Substitutions in a minibinder against the Drosophila molybdopterin synthase sulfur carrier subunit

The binder covered a largely hydrophobic patch of strands and loops, bordered by charged side chains and the C-terminal tail, on the molybdopterin synthase sulfur carrier subunit of Drosophila melanogaster. All structures were computed, so every effect on binding is a prediction and not a measurement.

Target sequence: MNADGPVVNVHVLFFAKSRELANTPRSTVEVPTEITATELLDHLVSKFGLTSIRDNLILAHNESYIDNLSDRILFKEGDELAIIPPLSGG

Starting binder, 67 residues: SLEALIKLYREVVKEPGEPKEEAMARLRKRLAEAKTKAEKRAVIRAMMILLDAAEAGEPFTEESLYQ

Predicted complex (target, then binder):
């Protein structure tokens, strides 16, 4: 992830299977203020070991569902990201 | 809004004591069916509340929504 531009800290929240994989209920992550959802997802998957659920997880920015991975996301300091895993057995 | 969450809860919890996985499955279906940003936000919020309750070993009830 490119750290040369403006960055902010966001709070990443993990639930159920994503919490098990990340081994923490939450983490503070430094991200560029503007990034595509795809780049964000790839970074989080790599950083927190989420490969097994990558294609089926739900990603939400301040409770706003990100349903198109080509979208650009604009972050503010202290924003929240929720990593909601697929149903059990998936 | 709290009213939207309560309405959603009543639609997705069919029986007292059912496994939270059943409510979660219904929430995922609602997310796929939702037409507006407000509907999608309510579903996301409910999912997060349900999963927090599950992790804490607490029931998912209308009281859970008062956060």
């Amino acid at each position: 992830m490119n750290a040369d531009g403006p960055v902010v800290n966001v709070h990443v929240l993990f639930f159920a299977k994503s919490r098990e994989l990340a081994n923490t209920p939450r983490s503070t992550v430094e991200v560029p203020t503007e990034i595509t959802a795809t780049e964000l997802l790839d970074h989080l998957v790599s950083k927190f070991g989420l490969t097994s659920i990558r294609d089926n997880l739900i990603l939400a920015h301040n409770e706003s569902y990100i349903d198109n991975l080509s979208d650009r996301i604009l972050f503010k300091e202290g924003d929240e990201l929720a990593i909601i895993p697929p149903l059990s057995g998936g | 809004s709290l009213e939207a969450l309560i309405k959603l809860y009543r639609e997705v919890v069919k029986e007292p004591g059912e496994p939270k996985e059943e409510a979660m499955a219904r929430l995922r279906k609602r997310l796929a069916e939702a037409k507006t940003k407000a509907e999608k936000r309510a579903v996301i919020r409910a999912m997060m509340i349900l999963l927090d309750a599950a992790e804490a070993g607490e029931p998912f009830t209308e009281e859970s929504l008062y956060q």

Binder helix 3 laid I44, M47, M48 and L51 across target F15, I58, A60, Y65, A82 and I84. Around them, binder K40 formed a salt bridge with target D67, binder R45 with target E63, and binder D52 and E55 with target R19. Helix 2 contributed M24, R28 and L31. Each trial altered the best design so far, called the reference, and all substitutions were in the binder.

Trial 1. With I44V, R45Y and E55Q in helix 3, the design was expected to be a far weaker binder than the starting reference. Binder I44 had rested against target A60, E63, Y65 and I84, while R45 and E55 had paired with target E63 and R19. The variant could not be placed reliably on the target. Shortening a central hydrophobic side chain while removing flanking charges plausibly undermined the interface, but the effects could not be separated.

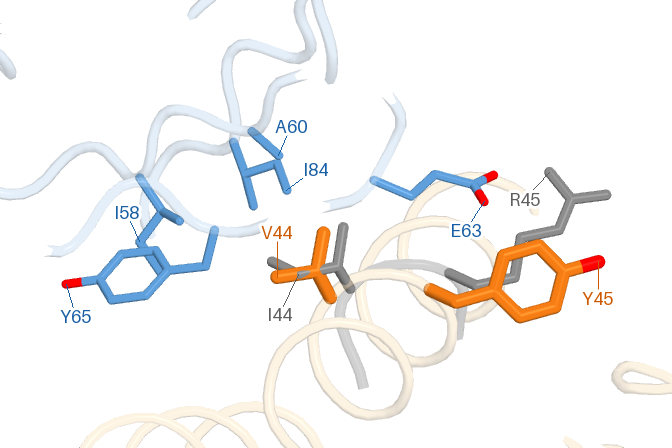
I44V and R45Y near target I58, A60, E63, Y65 and I84, with old side chains gray, new ones orange and target residues blue. In every panel, a dashed line is a polar contact in that particular model; the discussion ignores those that don't recur across predictions.

Trial 2. M48R, L51H and D52R together were expected to give a far weaker binder. R48 stayed on target F15 but exchanged its contact with A82 for salt bridges to E63 and E80. H51 met target F15 and A16, and R52 gave up the bridge to target R19. Binder I44 also lost target Y65 and I84. The new charge pairs apparently did not make up for putting polar groups on a hydrophobic surface, although no substitution was tested alone here.

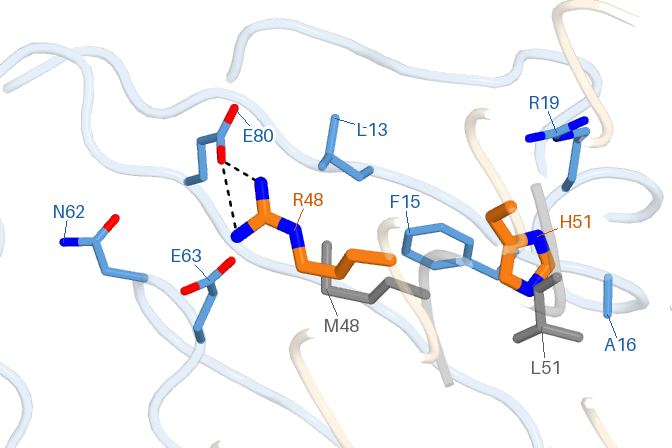
M48R and L51H near target F15, A16, E63 and E80.

Trial 3. The single substitution M47D was expected to make a far weaker binder. This helix 3 methionine had lain against target I58 and I84, and the aspartate variant yielded no dependable bound arrangement. A short, charged side chain would probably leave those isoleucines poorly covered and be costly to remove from water.

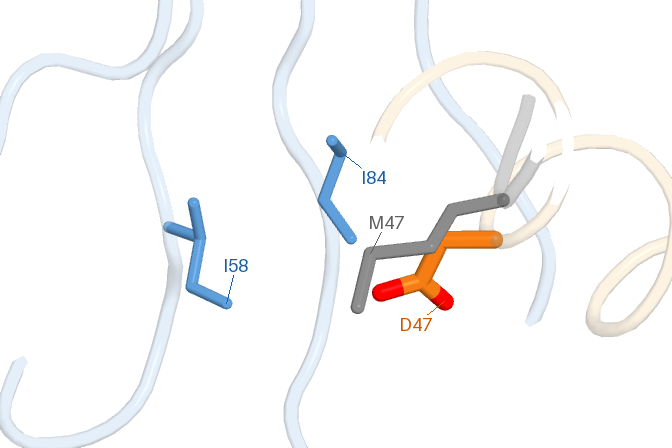
M47D beside target I58 and I84.

Trial 4. A design carrying L31M, R41N and L51M was expected to be a weaker binder. M31 in helix 2 retained target I58 and Y65, and M51 reached target I84 as well as F15. Binder R41 had touched target E63 and hydrogen-bonded to the N62 backbone, whereas N41 touched S64 and bonded to the Y65 backbone. Despite some gains elsewhere, binder K40 lost its bridge to target D67 and binder M47 left target I58. This rearrangement may have caused the decline, but its source was unresolved.

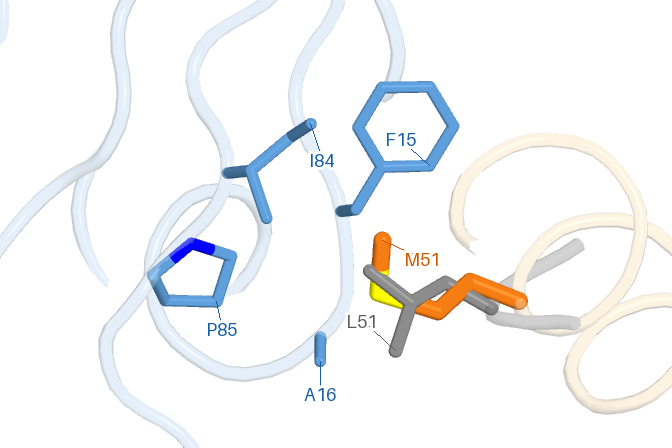
L51M with target F15, A16, I84 and P85.

Trial 5. R45K was expected to leave binding about the same, and the starting design remained the reference. Lysine still leaned on target E63 but lacked the salt bridge, while binder E22, A25 and L51 picked up contacts with the target's tail. Either that bridge contributed little or the additions compensated for it.

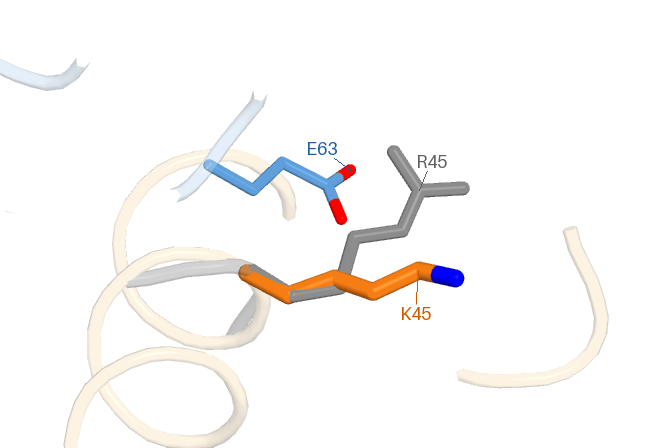
R45K next to target E63.

Trial 6. Combining K20A, A54Y and S64M was expected to produce a stronger binder, which became the reference. A54 in helix 3 had made no persistent contact, but tyrosine reached target A16 and L87, and nearby binder L51 gained target I84 and L87. A20 in helix 2 only grazed target L87, and M64 in helix 4 made no lasting contact. Binder R41 lost its hydrogen bond to target N62. Extension of the hydrophobic interface by the aromatic ring was a plausible explanation, though the gain could be credited only to the set.

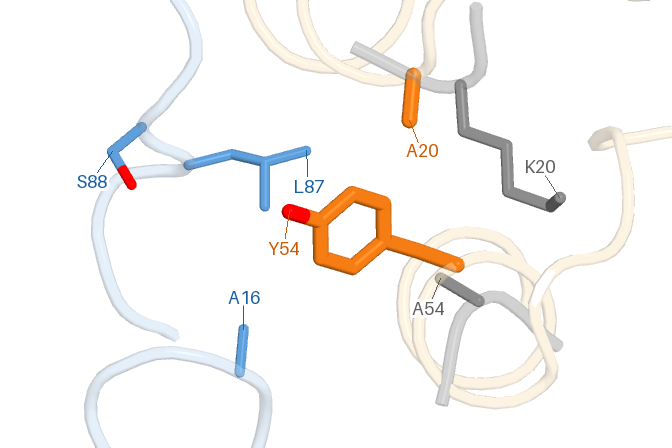
A54Y and K20A near target A16, L87 and S88.

Trial 7. The E39Q variant was expected to bind about as well as the new reference and was not kept. Neither side chain at this helix 3 position engaged the target steadily. Contacts elsewhere were both gained and lost, with no evident net effect.

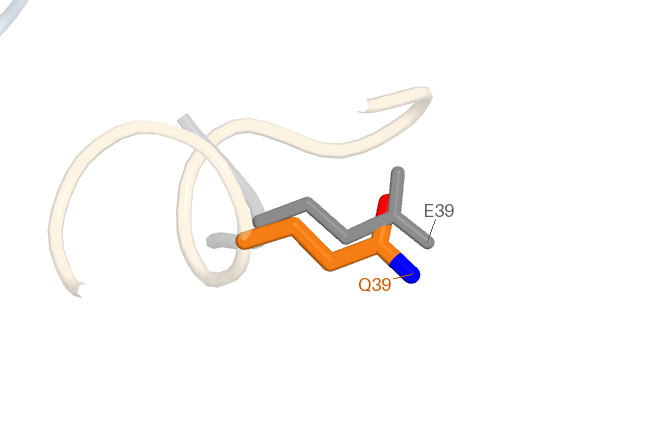
E39Q, with no target residue close enough to be drawn.

Trial 8. M24D, K40R and D52R were expected to yield a binder of similar strength, so the reference stood. D24 in helix 2 stayed against target L87 and added a hydrogen bond to its backbone. R40, like lysine, lay on target Y65 and paired with D67. Binder D52 no longer bridged to target R19 in this reference and merely brushed F15, while R52 brushed L13 and F15. The largely preserved contacts fitted the outcome, although opposing effects could have cancelled.

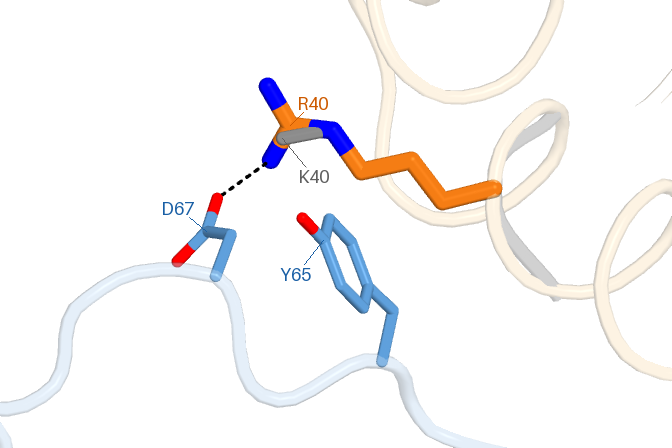
K40R beside target Y65 and D67.

Trial 9. On its own, D52R was expected to make a stronger binder, and it was carried forward. Arginine settled against target F15, which aspartate had scarcely reached, and binder R41 regained its hydrogen bond to the target N62 backbone. Arginine's long chain and flat, cationic end probably suited the aromatic ring better than a carboxylate did. This suggested that the accompanying substitutions had masked a benefit in trial 8. In trial 2, both the companions and the reference had differed.

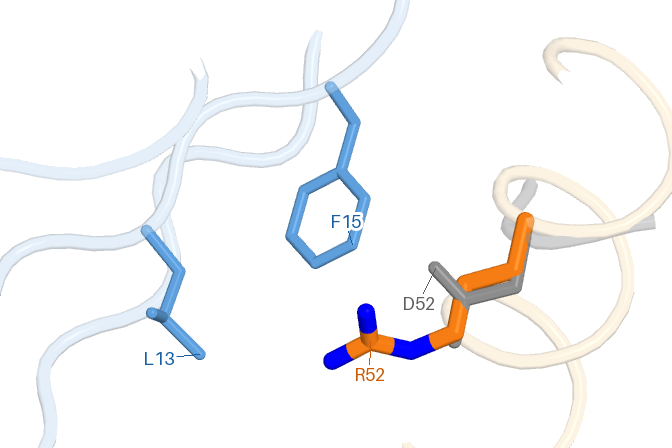
D52R near target L13 and F15.

Trial 10. With E55D, the design was expected to be a slightly stronger binder and became the reference. Both acids touched target F15, hydrogen-bonded to the A16 backbone and formed a salt bridge with R19, but some packing shifted from A16 to R19. The shorter side chain may have held the same polar partners with less loss of flexibility.

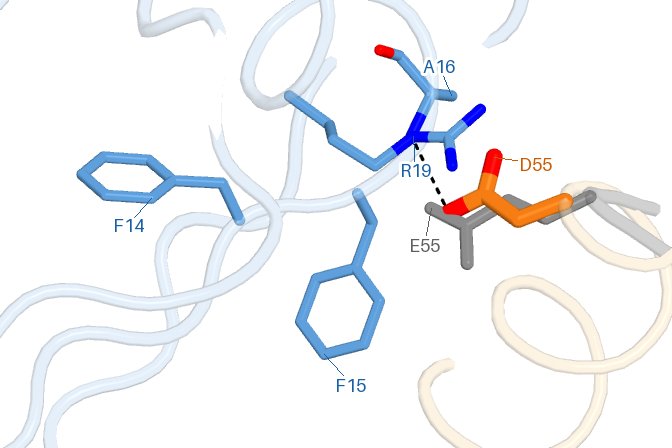
E55D with target F14, F15, A16 and R19.

Trial 11. L51M alone was expected to give neither a stronger nor a weaker binder, and leucine was retained. Methionine kept target F15, I84 and L87 and added P85. However, binder M48 and R52 lost target F15, and binder I44 lost target I84, so the extra reach seemed to come at its neighbors' expense. The result pointed toward L31M or R41N as the liability in trial 4, although the reference had since changed.

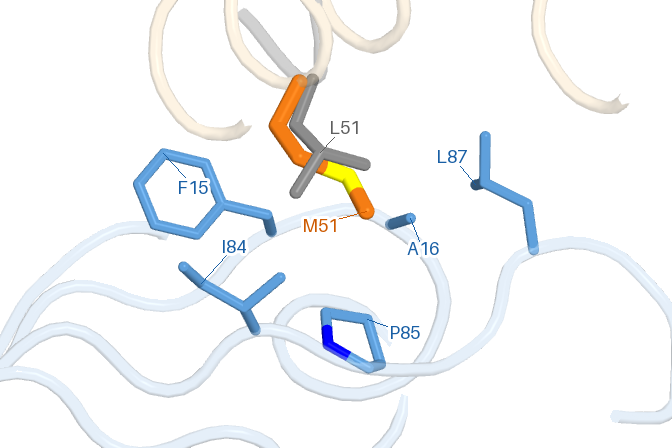
L51M among target F15, A16, I84, P85 and L87.

Trial 12. A20M was expected to leave binding essentially unchanged and was not adopted. Like alanine, methionine at this helix 2 position only skimmed target L87, so its added bulk apparently found little to cover. A new hydrogen bond from binder E21 to target S88 brought no clear advantage.

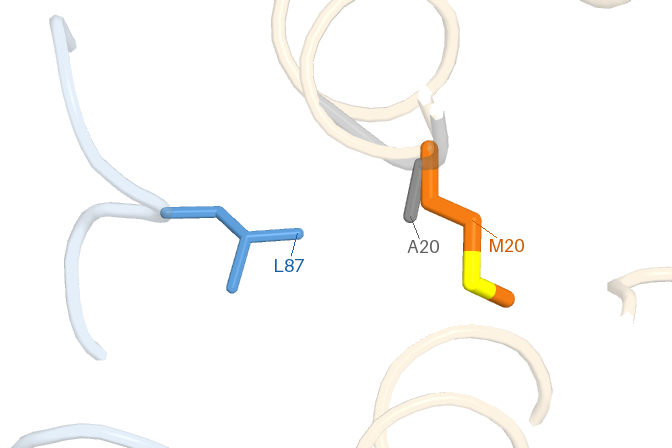
A20M near target L87.

Trial 13. The L51P variant was expected to be a far weaker binder. Leucine had spanned target F15, I84 and L87, whereas proline reached only F15. Proline also lacks the backbone amide hydrogen that a helix relies on, and it may have distorted helix 3. Consistent with this, binder K40 and I44 lost their packing against target Y65 and I84, respectively, and binder R45 lost its bridge to target E63.

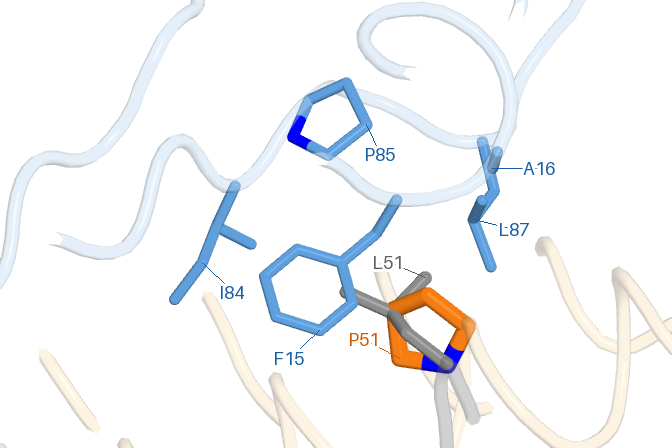
L51P among target F15, A16, I84, P85 and L87.

Trial 14. K7R was expected to produce a comparable binder and was set aside. The substitution conserved a positive charge in helix 1, where neither residue had a stable contact with the target. Binder D55 ceased to touch target F15, with no apparent consequence.

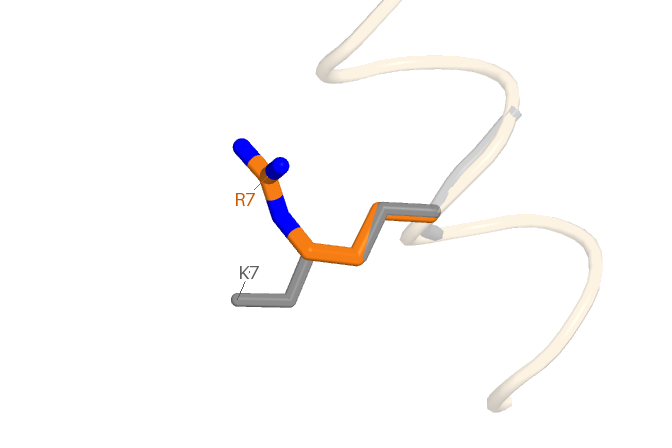
K7R, with no target residue near enough to be shown.

Trial 15. With R41H, the design was expected to bind about as strongly as the reference, which stayed in place. Arginine had hydrogen-bonded to the target N62 backbone and formed a salt bridge with E63. Histidine remained against E63 and bonded to its backbone instead. Binder Y54 gained a hydrogen bond to the target G90 backbone, while some packing elsewhere was lost. This edge of the site appeared to accept more than one polar arrangement.

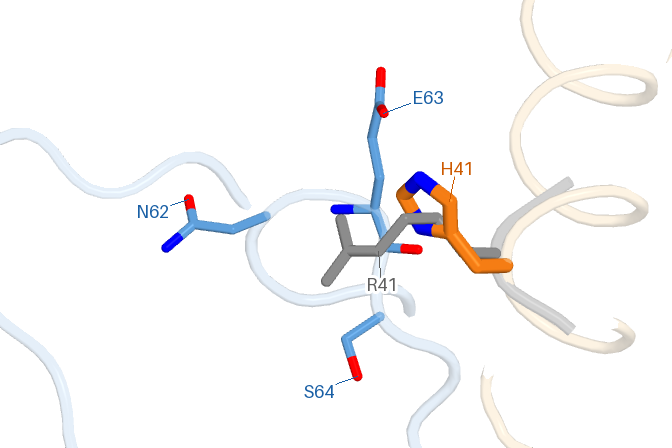
R41H beside target N62, E63 and S64.

The best design was the reference established in trial 10. It carried K20A, D52R, A54Y, E55D and S64M, and was expected to be a far stronger binder than the starting design.

Final binder: SLEALIKLYREVVKEPGEPAEEAMARLRKRLAEAKTKAEKRAVIRAMMILLRAYDAGEPFTEEMLYQ

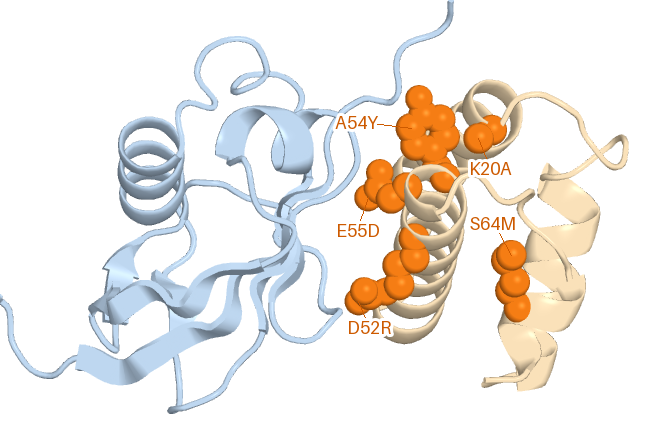
The final complex, with the target pale blue, the binder pale orange and side chains that differ from the start as orange spheres.

Overall, the predictions favored an unbroken helix 3 with sizeable hydrophobic side chains at binder positions 44, 47, 48 and 51, covering the target from Y65 and I58 to I84 and F15. Leucine and methionine served about equally at 51, and binder E21, M24, R28 and L31 supported the interface from helix 2. Near target F15, the models preferred arginine at binder position 52 and, slightly, aspartate over glutamate at 55 as the partner of target R19. Tyrosine at 54, reaching target A16 and L87, belonged to a favorable set of substitutions.

Basic residues at binder positions 40, 41 and 45 faced target D67 and E63, though lysine at 45 or histidine at 41 was tolerated without a salt bridge. Single substitutions at binder positions 7, 20 and 39 made little predicted difference. The predictions argued most clearly against aspartate at 47, proline at 51, and combinations that made the hydrophobic center polar or trimmed it while removing the charges around it.